A glutamate set among the leucines and alanines of a helix is the most distinctive residue of this site, a negative charge on an otherwise greasy stretch. It belongs to an HTH arsR-type domain-containing protein, and the binder is an antibody Fv. All structures and outcomes here are computed predictions, not measurements, and real binding may differ.

Target sequence: MNQRAEQVPLSGKPTNEVAALTAAACLFNGFSDRSRLAIVQHLLEGEHRVVDLTKHLGLAQSTVSRHLACLLDCGIVQVRAEGRASMYSLAHPEATLQLLAAAEQLLALTGDAVTLCTTYGTAKDAR

Starting heavy and light chains: VH: QVQLVQSGAEVKKPGASVKVSCKAFGYTFVPIKIHWVRQAPGQGLEWVGWISLYESKTNYAQKFQGRVTMTRDTSISTAYMELSRLRSDDTAVYYCARSYAPDSPLSIWGQGTMVTVSS VL: DIQMTQSPSSVSASVGDRVTIACRASESISNKLNWYQQRPGKAPQLLIYAASSLQSGVPSRFSGSGSGTDFTLTINSLQPEDFATYYCQQDYSSPLTFGGGTKLEIK

Co-folded model of the target and the binder:
Amino acid sequence: MNQRAEQVPLSGKPTNEVAALTAAACLFNGFSDRSRLAIVQHLLEGEHRVVDLTKHLGLAQSTVSRHLACLLDCGIVQVRAEGRASMYSLAHPEATLQLLAAAEQLLALTGDAVTLCTTYGTAKDAR
Amino acid sequence: QVQLVQSGAEVKKPGASVKVSCKAFGYTFVPIKIHWVRQAPGQGLEWVGWISLYESKTNYAQKFQGRVTMTRDTSISTAYMELSRLRSDDTAVYYCARSYAPDSPLSIWGQGTMVTVSS
Amino acid sequence: DIQMTQSPSSVSASVGDRVTIACRASESISNKLNWYQQRPGKAPQLLIYAASSLQSGVPSRFSGSGSGTDFTLTINSLQPEDFATYYCQQDYSSPLTFGGGTKLEIK
Repeated sequence: MNQRAEQVPLSGKPTNEVAALTAAACLFNGFSDRSRLAIVQHLLEGEHRVVDLTKHLGLAQSTVSRHLACLLDCGIVQVRAEGRASMYSLAHPEATLQLLAAAEQLLALTGDAVTLCTTYGTAKDAR
Repeated sequence: QVQLVQSGAEVKKPGASVKVSCKAFGYTFVPIKIHWVRQAPGQGLEWVGWISLYESKTNYAQKFQGRVTMTRDTSISTAYMELSRLRSDDTAVYYCARSYAPDSPLSIWGQGTMVTVSS
Repeated sequence: DIQMTQSPSSVSASVGDRVTIACRASESISNKLNWYQQRPGKAPQLLIYAASSLQSGVPSRFSGSGSGTDFTLTINSLQPEDFATYYCQQDYSSPLTFGGGTKLEIK
């Protein structure tokens, strides 16, 4: 009988449940801001410069840049140079669209509970 | 469940313009296109064009270039289709329709708006 | 523009029958073919997308097949609510185009 020794090195990526949950939580945290969701909405329709996003969102350029840095760190967006401009796009547009479409379907089921939630809803006392 | 509700029926004379509205209800935040499709009485379906929800980009079928204008008002989740220089062969039901992706199936349709063009 | 040709233009059938409807594209559209049902006075409703994928809530008696240029919608064991007009539509390239429709009538 021939002996065969086949050994495929394991990837350096997370292989346990705790590491996977941490990565998933970080990904969802990247999406858990109204301004970052709006940025992602625009990037689903194509590449944008920071100035384009400031116009669409009505936010200061420093605020938009801060959100883009967060999205970069989360792996949701990517950037390339084009001349003197930085062009932002979704790193994984098809997968991002599928995730957001699923979230939209879930909101069709959970709608009122989400909007009344004291953490993310509008029913909070002003201070 | 996203719903698209359209404005009521219109009767117009040749040469006039018509503007049909399509209001979205539900938790809609995925940037999708609103497509417009028409159907003449007893006839099949004909694509008119689309408008993007967030950047007001448009794409019109060549047949309608120069006569159709699609716009949107994000504050009230409403898309519009305006057709000018109406002819009797523009008599049709006009539908708005939506997909969950830019080039994926039109899974959500408005109820339709009858536009009648008669002299 | 990609032309979509449906056949037949009408079919007369009875409850319980099996019906097939053909759709041909003027050029390859891969699997980017959708089927819609339209009842009288109503908007079209998506039945099948990507040639063979059943839309949520659509009865399993509906099925689609094909790729490239030749596609088929099959309805097994017709029910009274299935008497409607059926349209194929390609979303492979702009402009989106529809077949001429197939009217399914009670015999």

Numbering runs sequentially along each chain, following no antibody scheme. The glutamate is target E104, and the starting design, which is the first running best, meets the site through its three heavy-chain CDR loops.

The first mutant combines heavy F29E and R98L. Heavy F29, in CDR-H1, lies against target L100, A103, E104 and L107 and hydrogen-bonds through its backbone to Q41 and E104, while heavy R98, in CDR-H3, forms a salt bridge with target E104. In this variant, predicted recognition of the target is poorer. No reliable pose emerges, but adding an acid near target E104 while removing a countercharge is plausibly repulsive.

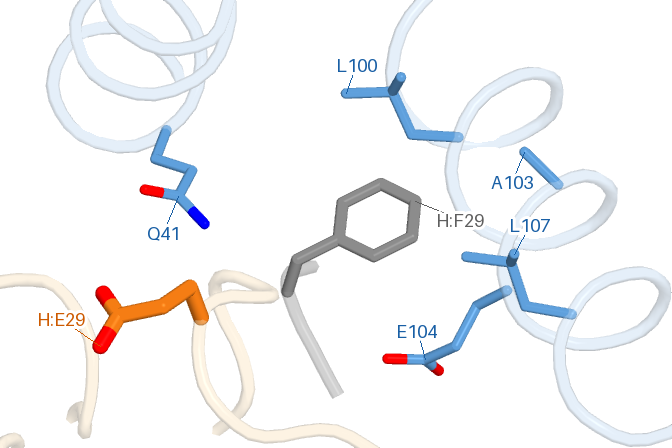
Heavy F29E is laid onto the earlier pose, with the old side chain gray, the new one orange, and target Q41, L100, A103, E104 and L107 blue. The close-ups each come from a single predicted structure, whose polar contacts are dashed; some don't hold up in repeat predictions, and the text doesn't count them.

Heavy P31L replaces a CDR-H1 proline resting on target Q41 and L44, and heavy E55K a CDR-H2 glutamate hydrogen-bonded to target H48. Introduced into the binder, the pair gives a compromised predicted affinity. The binder's placement is uncertain; losing the proline may loosen the loop, though neither edit is isolated.

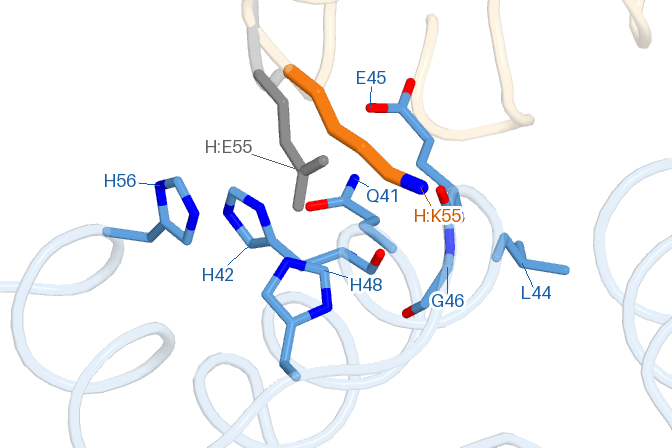
Heavy E55K is overlaid on the earlier pose beside target Q41, H42, L44, E45, G46, H48 and H56.

Heavy E55K next comes with heavy Y27F. Heavy Y27, in CDR-H1, touches target L107 and G111 and hydrogen-bonds to the G111 backbone. Of the two, the running best and this variant, neither is predicted to be the better binder, so the start stays. Heavy F27 keeps the packing without the hydrogen bond, heavy K55 bonds backbone to backbone with target L44, and heavy R72 gains a salt bridge to target E45. Gains and losses may cancel.

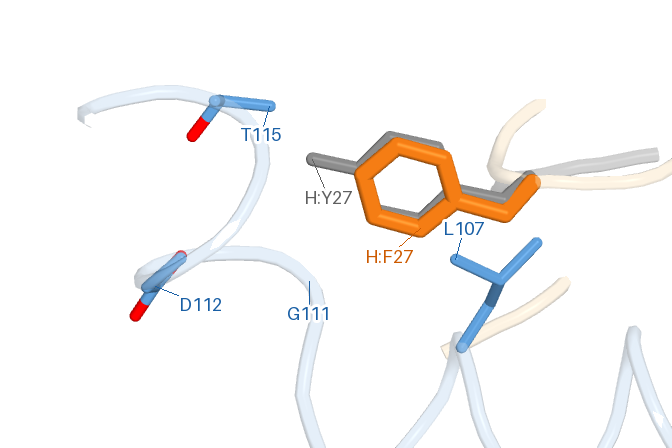
Heavy Y27F is shown with target L107, G111, D112 and T115.

Heavy Y27Q and Y100H change the ring on target L107 and G111 and a CDR-H3 ring on target A101. Should they be adopted, the target is expected to be held more weakly. The new contacts cannot be trusted, but smaller, more polar side chains probably cover these nonpolar spots less well.

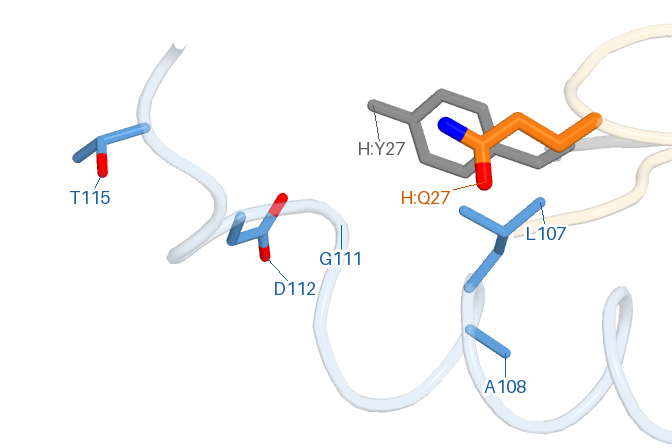
Heavy Y27Q appears with target L107, A108, G111, D112 and T115.

Heavy F29Y adds a hydroxyl to the ring by target L100 and L107, and heavy S52N enlarges a CDR-H2 serine that grazes target E45. In this mutant, modelled recognition is poorer. With no dependable pose, the cause could be a hydroxyl among leucines, crowding in CDR-H2, or both.

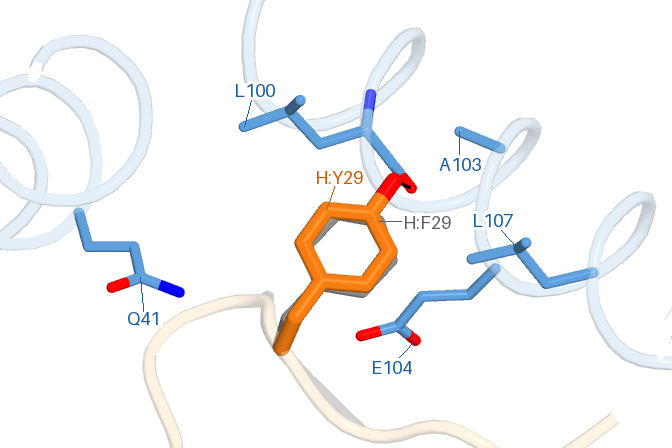
Heavy F29Y is shown with target Q41, L100, A103, E104 and L107.

Heavy F29Y is also paired with heavy E55H, which replaces the hydrogen-bond partner of target H48. Together they give a lower computed affinity, and the pose is again unsettled. Since both mutants share heavy F29Y, suspicion falls on the cost of burying its hydroxyl, although that edit is never tested alone.

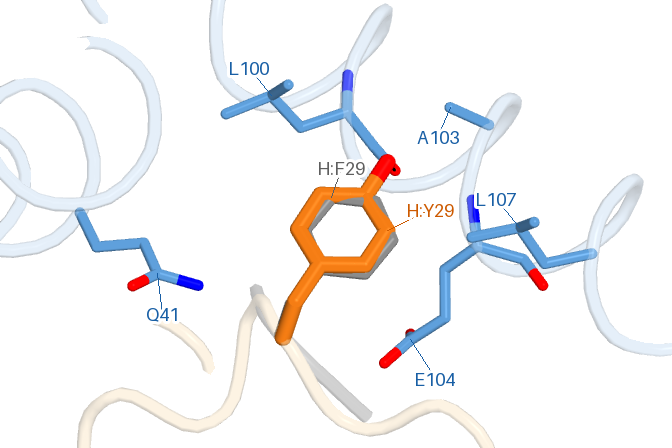
Heavy F29Y, here paired with E55H, is drawn with target Q41, L100, A103, E104 and L107.

Heavy F29N puts a small amide in place of the ring against the target's leucines, and heavy R98W puts an indole in place of the charge facing target E104. Between the running best and this variant, the better predicted binder is the running best. The mutant finds no convincing placement, perhaps because both nonpolar packing and charge pairing are removed.

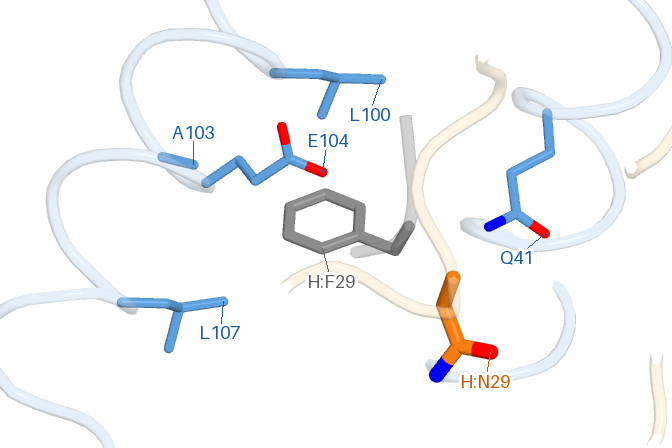
Heavy F29N is superimposed on the earlier pose near target Q41, L100, A103, E104 and L107.

Heavy P31L and R98K alter the proline on target Q41 and L44 and the arginine bridging to target E104. Should both be adopted, the target is predicted to be held about equally tightly, and the running best is unchanged. The binder takes a different pose, however, in which neither new residue steadily touches the target, so the tie says little about their fit in the original one.

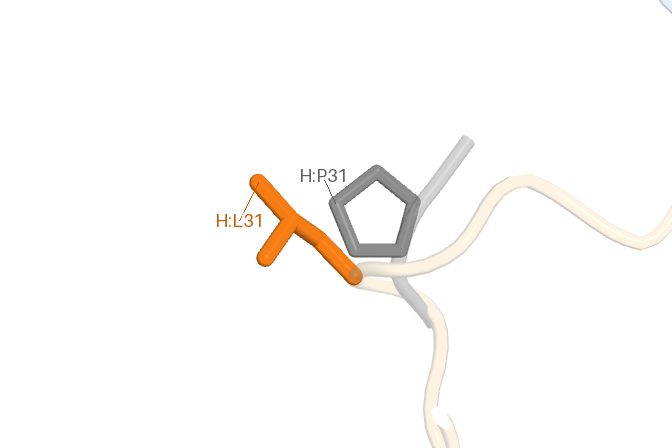
Heavy P31L is shown with the old binder laid onto the new pose and no target residue near enough to draw.

Heavy F29Q and P31G both fall in CDR-H1, where the old residues cover the target from L100 and L107 across to Q41 and L44. In this variant, recognition is predicted to be poorer. Its contacts are unresolved; a polar side chain and a flexible glycine likely cost packing and loop rigidity.

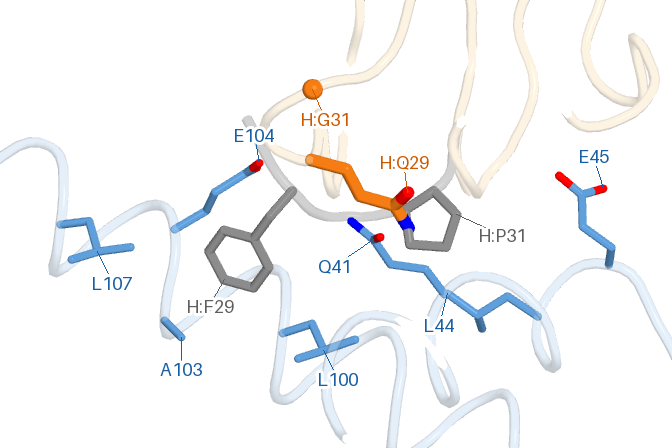
Heavy F29Q and P31G appear with target Q41, L44, E45, L100, A103, E104 and L107.

Heavy E55R reverses the charge next to target H48, and heavy P102G removes a CDR-H3 proline that just brushes target L97. Introduced into the binder, they leave predicted affinity roughly conserved and are not carried forward. The pose is too uncertain for contacts to explain the tie.

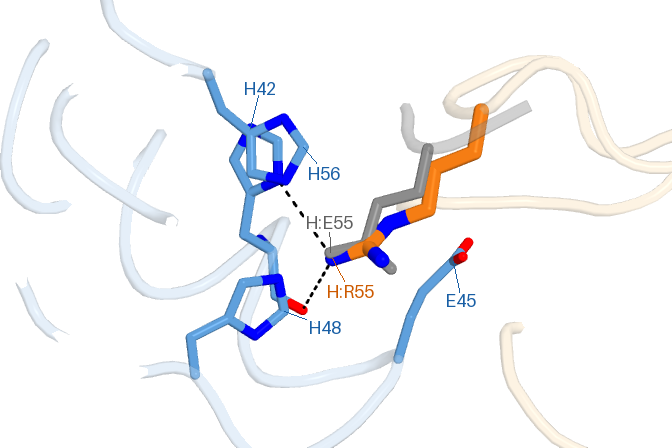
Heavy E55R is drawn with target H42, E45, H48 and H56.

Heavy F29D replaces the ring beside target L100, E104 and L107, and heavy Y54Q replaces a CDR-H2 tyrosine that leans on target Q41 and hydrogen-bonds to it. Of the two designs, the running best is computed to bind better. No firm pose results, but two aromatic surfaces are gone, and the aspartate would probably sit uncomfortably near target E104.

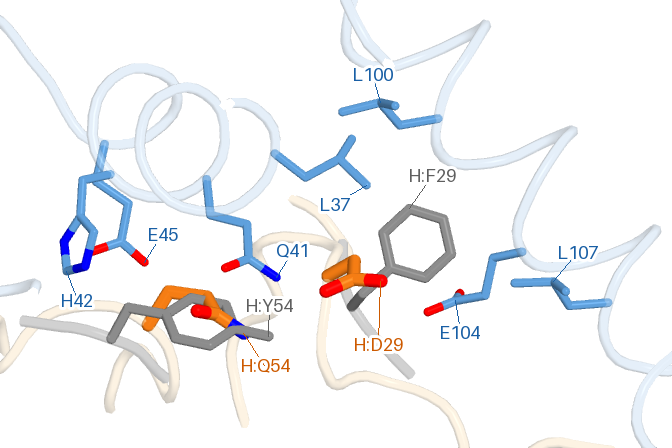
Heavy F29D and Y54Q are laid onto the earlier pose with target L37, Q41, H42, E45, L100, E104 and L107.

Heavy Y54G and Y100R exchange the tyrosines on target Q41 and A101, respectively. Should these edits be adopted, a weaker hold on the target is expected. The binder cannot be placed with confidence. Glycine offers no side chain to pack, and arginine may be a poor match for an alanine surface.

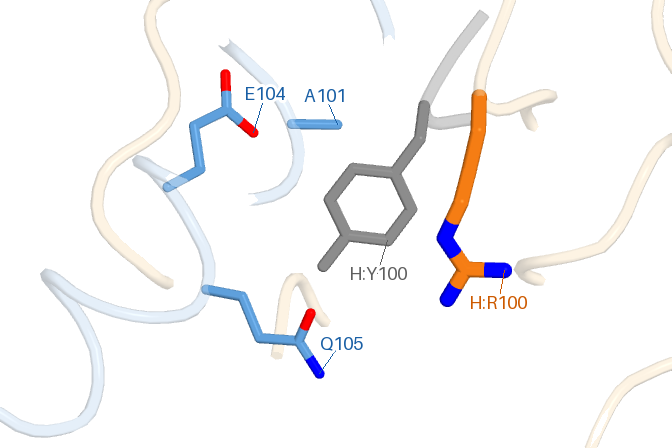
Heavy Y100R is shown with target A101, E104 and Q105.

Heavy A101V and D103N change CDR-H3 residues that have no lasting contact with the target. In this variant, predicted recognition is better, and it becomes the running best. Heavy V101 only skims target L97, and heavy N103 still makes no stable contact. Elsewhere, heavy K33 gains a salt bridge to target E45, heavy E55 a hydrogen bond to target H42, and heavy Y100 packing against target L97. The benefit may be indirect, with a branched valine reshaping the loop or the loss of a negative charge suiting a site that bears glutamates.

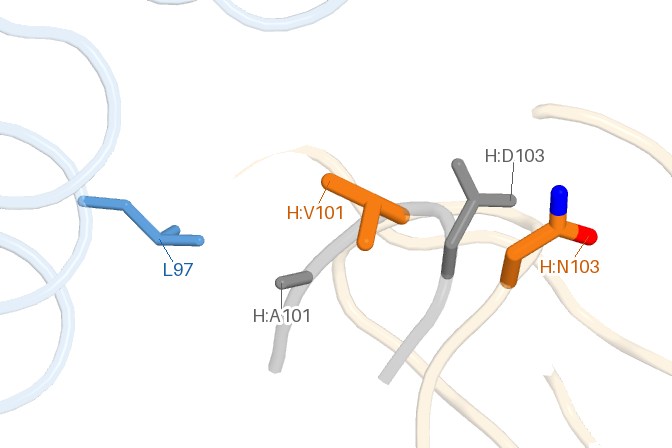
Heavy A101V and D103N are shown with target L97, the old binder laid onto the new pose.

On that background, heavy Y54F alone removes the hydroxyl from a ring that now simply rests on target Q41. Introduced into the binder, it gives a greatly improved predicted affinity and is kept. Heavy F54 spreads across target Q41, H42 and E45, although heavy Y27 loses its hydrogen bond to target G111 and heavy E55 its contact with target H56. Without a hydroxyl to accommodate or strip of water, the ring can probably settle more fully against this helix.

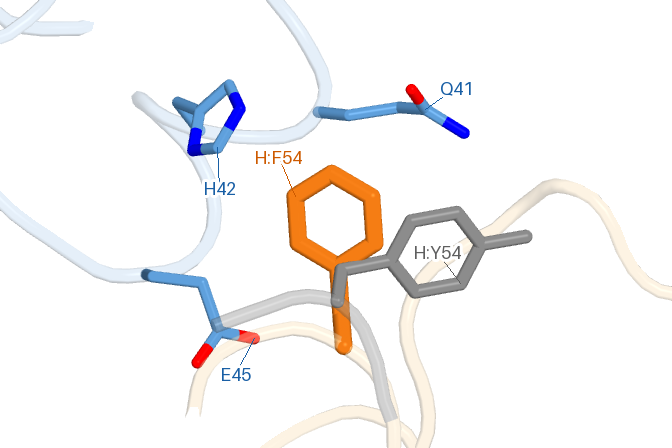
Heavy Y54F appears with target Q41, H42 and E45.

Heavy E55S and P102L follow. Heavy E55 now hydrogen-bonds to target H42 and H48 and presses on H42 and E45, close to the latter's like charge; heavy P102 has no persistent contact. Of the running best and this variant, the better predicted binder is the variant, which takes its place. Heavy S55 hydrogen-bonds to target E45, heavy L102 covers target P93 and L97, and heavy V101 reaches target L44 and E45. Heavy K33 and K57 lose their links to target E45, and heavy F29 its contact with target A103. Relieved repulsion and added nonpolar packing likely outweigh these losses, in shares that cannot be separated.

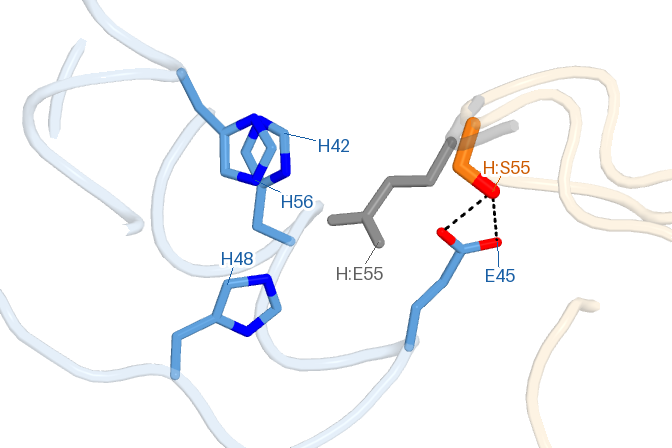
Heavy E55S is drawn with target H42, E45, H48 and H56.

Heavy V30P and F54L replace the CDR-H1 valine on target L100 and E104 and the ring now on target Q41 and H42. Should they be adopted, the target is predicted to be held more weakly, so they are set aside. Both positions keep their partners, and heavy L54 adds target E45. Heavy F29 gains target L37 and A103, while target E104 trades a hydrogen bond from heavy T28 for a salt bridge with heavy R98. These contacts do not explain the decline; proline may strain the loop, or leucine may fit less well than a flat ring.

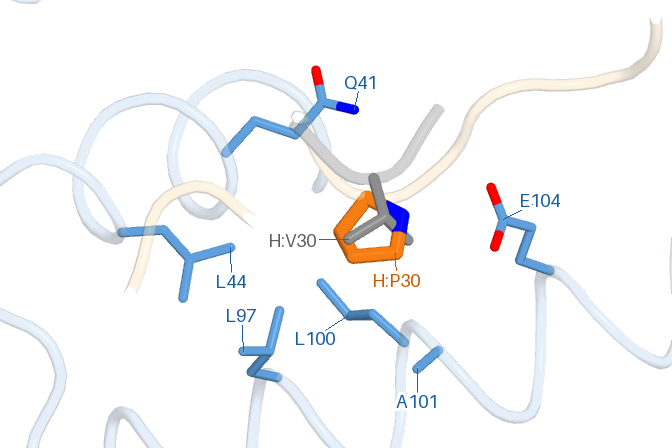
Heavy V30P is shown with target Q41, L44, L97, L100, A101 and E104.

Heavy S55P and Y100F each remove a hydroxyl. Heavy S55 hydrogen-bonds to target E45, and heavy Y100 does so to target E104 while lying on L97 and A101. In this variant, predicted recognition is far poorer, and the running best stands. Heavy P55 and F100 still pack, but both hydrogen bonds vanish, as does that from heavy T28 to target E104. Heavy R98 bridges to target E104 and heavy F29 touches target A103, evidently without compensating. The likely cost is covering glutamates while withdrawing their donors, though proline could also distort CDR-H2.

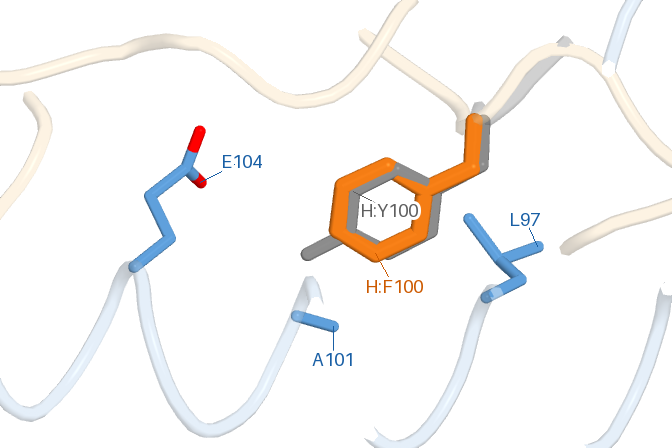
Heavy Y100F appears with target L97, A101 and E104.

The best design overall carries heavy Y54F, E55S, A101V, P102L and D103N, with the light chain unchanged. It is predicted to bind far better than the start, and its interface is modelled with confidence.

Final heavy and light chains: VH: QVQLVQSGAEVKKPGASVKVSCKAFGYTFVPIKIHWVRQAPGQGLEWVGWISLFSSKTNYAQKFQGRVTMTRDTSISTAYMELSRLRSDDTAVYYCARSYVLNSPLSIWGQGTMVTVSS VL: DIQMTQSPSSVSASVGDRVTIACRASESISNKLNWYQQRPGKAPQLLIYAASSLQSGVPSRFSGSGSGTDFTLTINSLQPEDFATYYCQQDYSSPLTFGGGTKLEIK

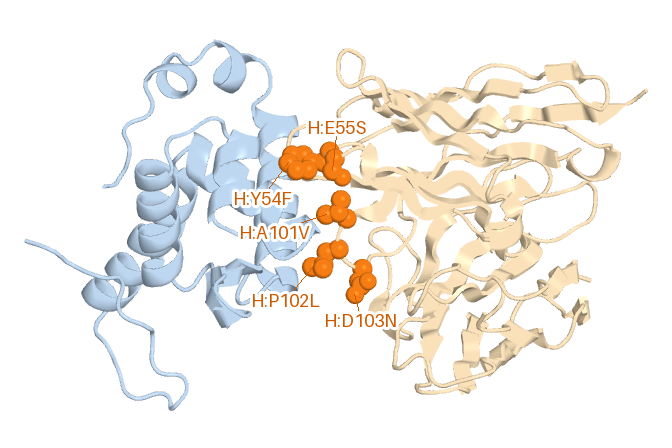
The whole final complex is shown with the target pale blue, the binder pale orange, and side chains that differ from the start as orange spheres.

The predictions favor a binder that covers this target's helices with nonpolar side chains and offers neutral hydrogen-bond donors to its glutamates. In CDR-H1, that means phenylalanine at heavy 29 against target L100 and L107, valine at heavy 30 beside it, and proline at heavy 31 on target Q41 and L44. Heavy 54 is best served by a plain aromatic ring over target Q41 and H42, the only preference established by a single edit. In CDR-H3, aliphatic residues at heavy 101 and 102 extend the cover to target L44, P93 and L97. Hydroxyl-bearing residues attend the acids: heavy T28 and Y100 at target E104, and heavy S52 and S55 at target E45.

The cautions rest on paired edits and are less certain. The predictions disfavor polar or charged replacements for heavy F29, even tyrosine, as well as loss of the ring at heavy 54 and replacement of heavy Y100. They also argue against an acid at heavy 55 next to target E45, and against proline at heavy 30 or 55.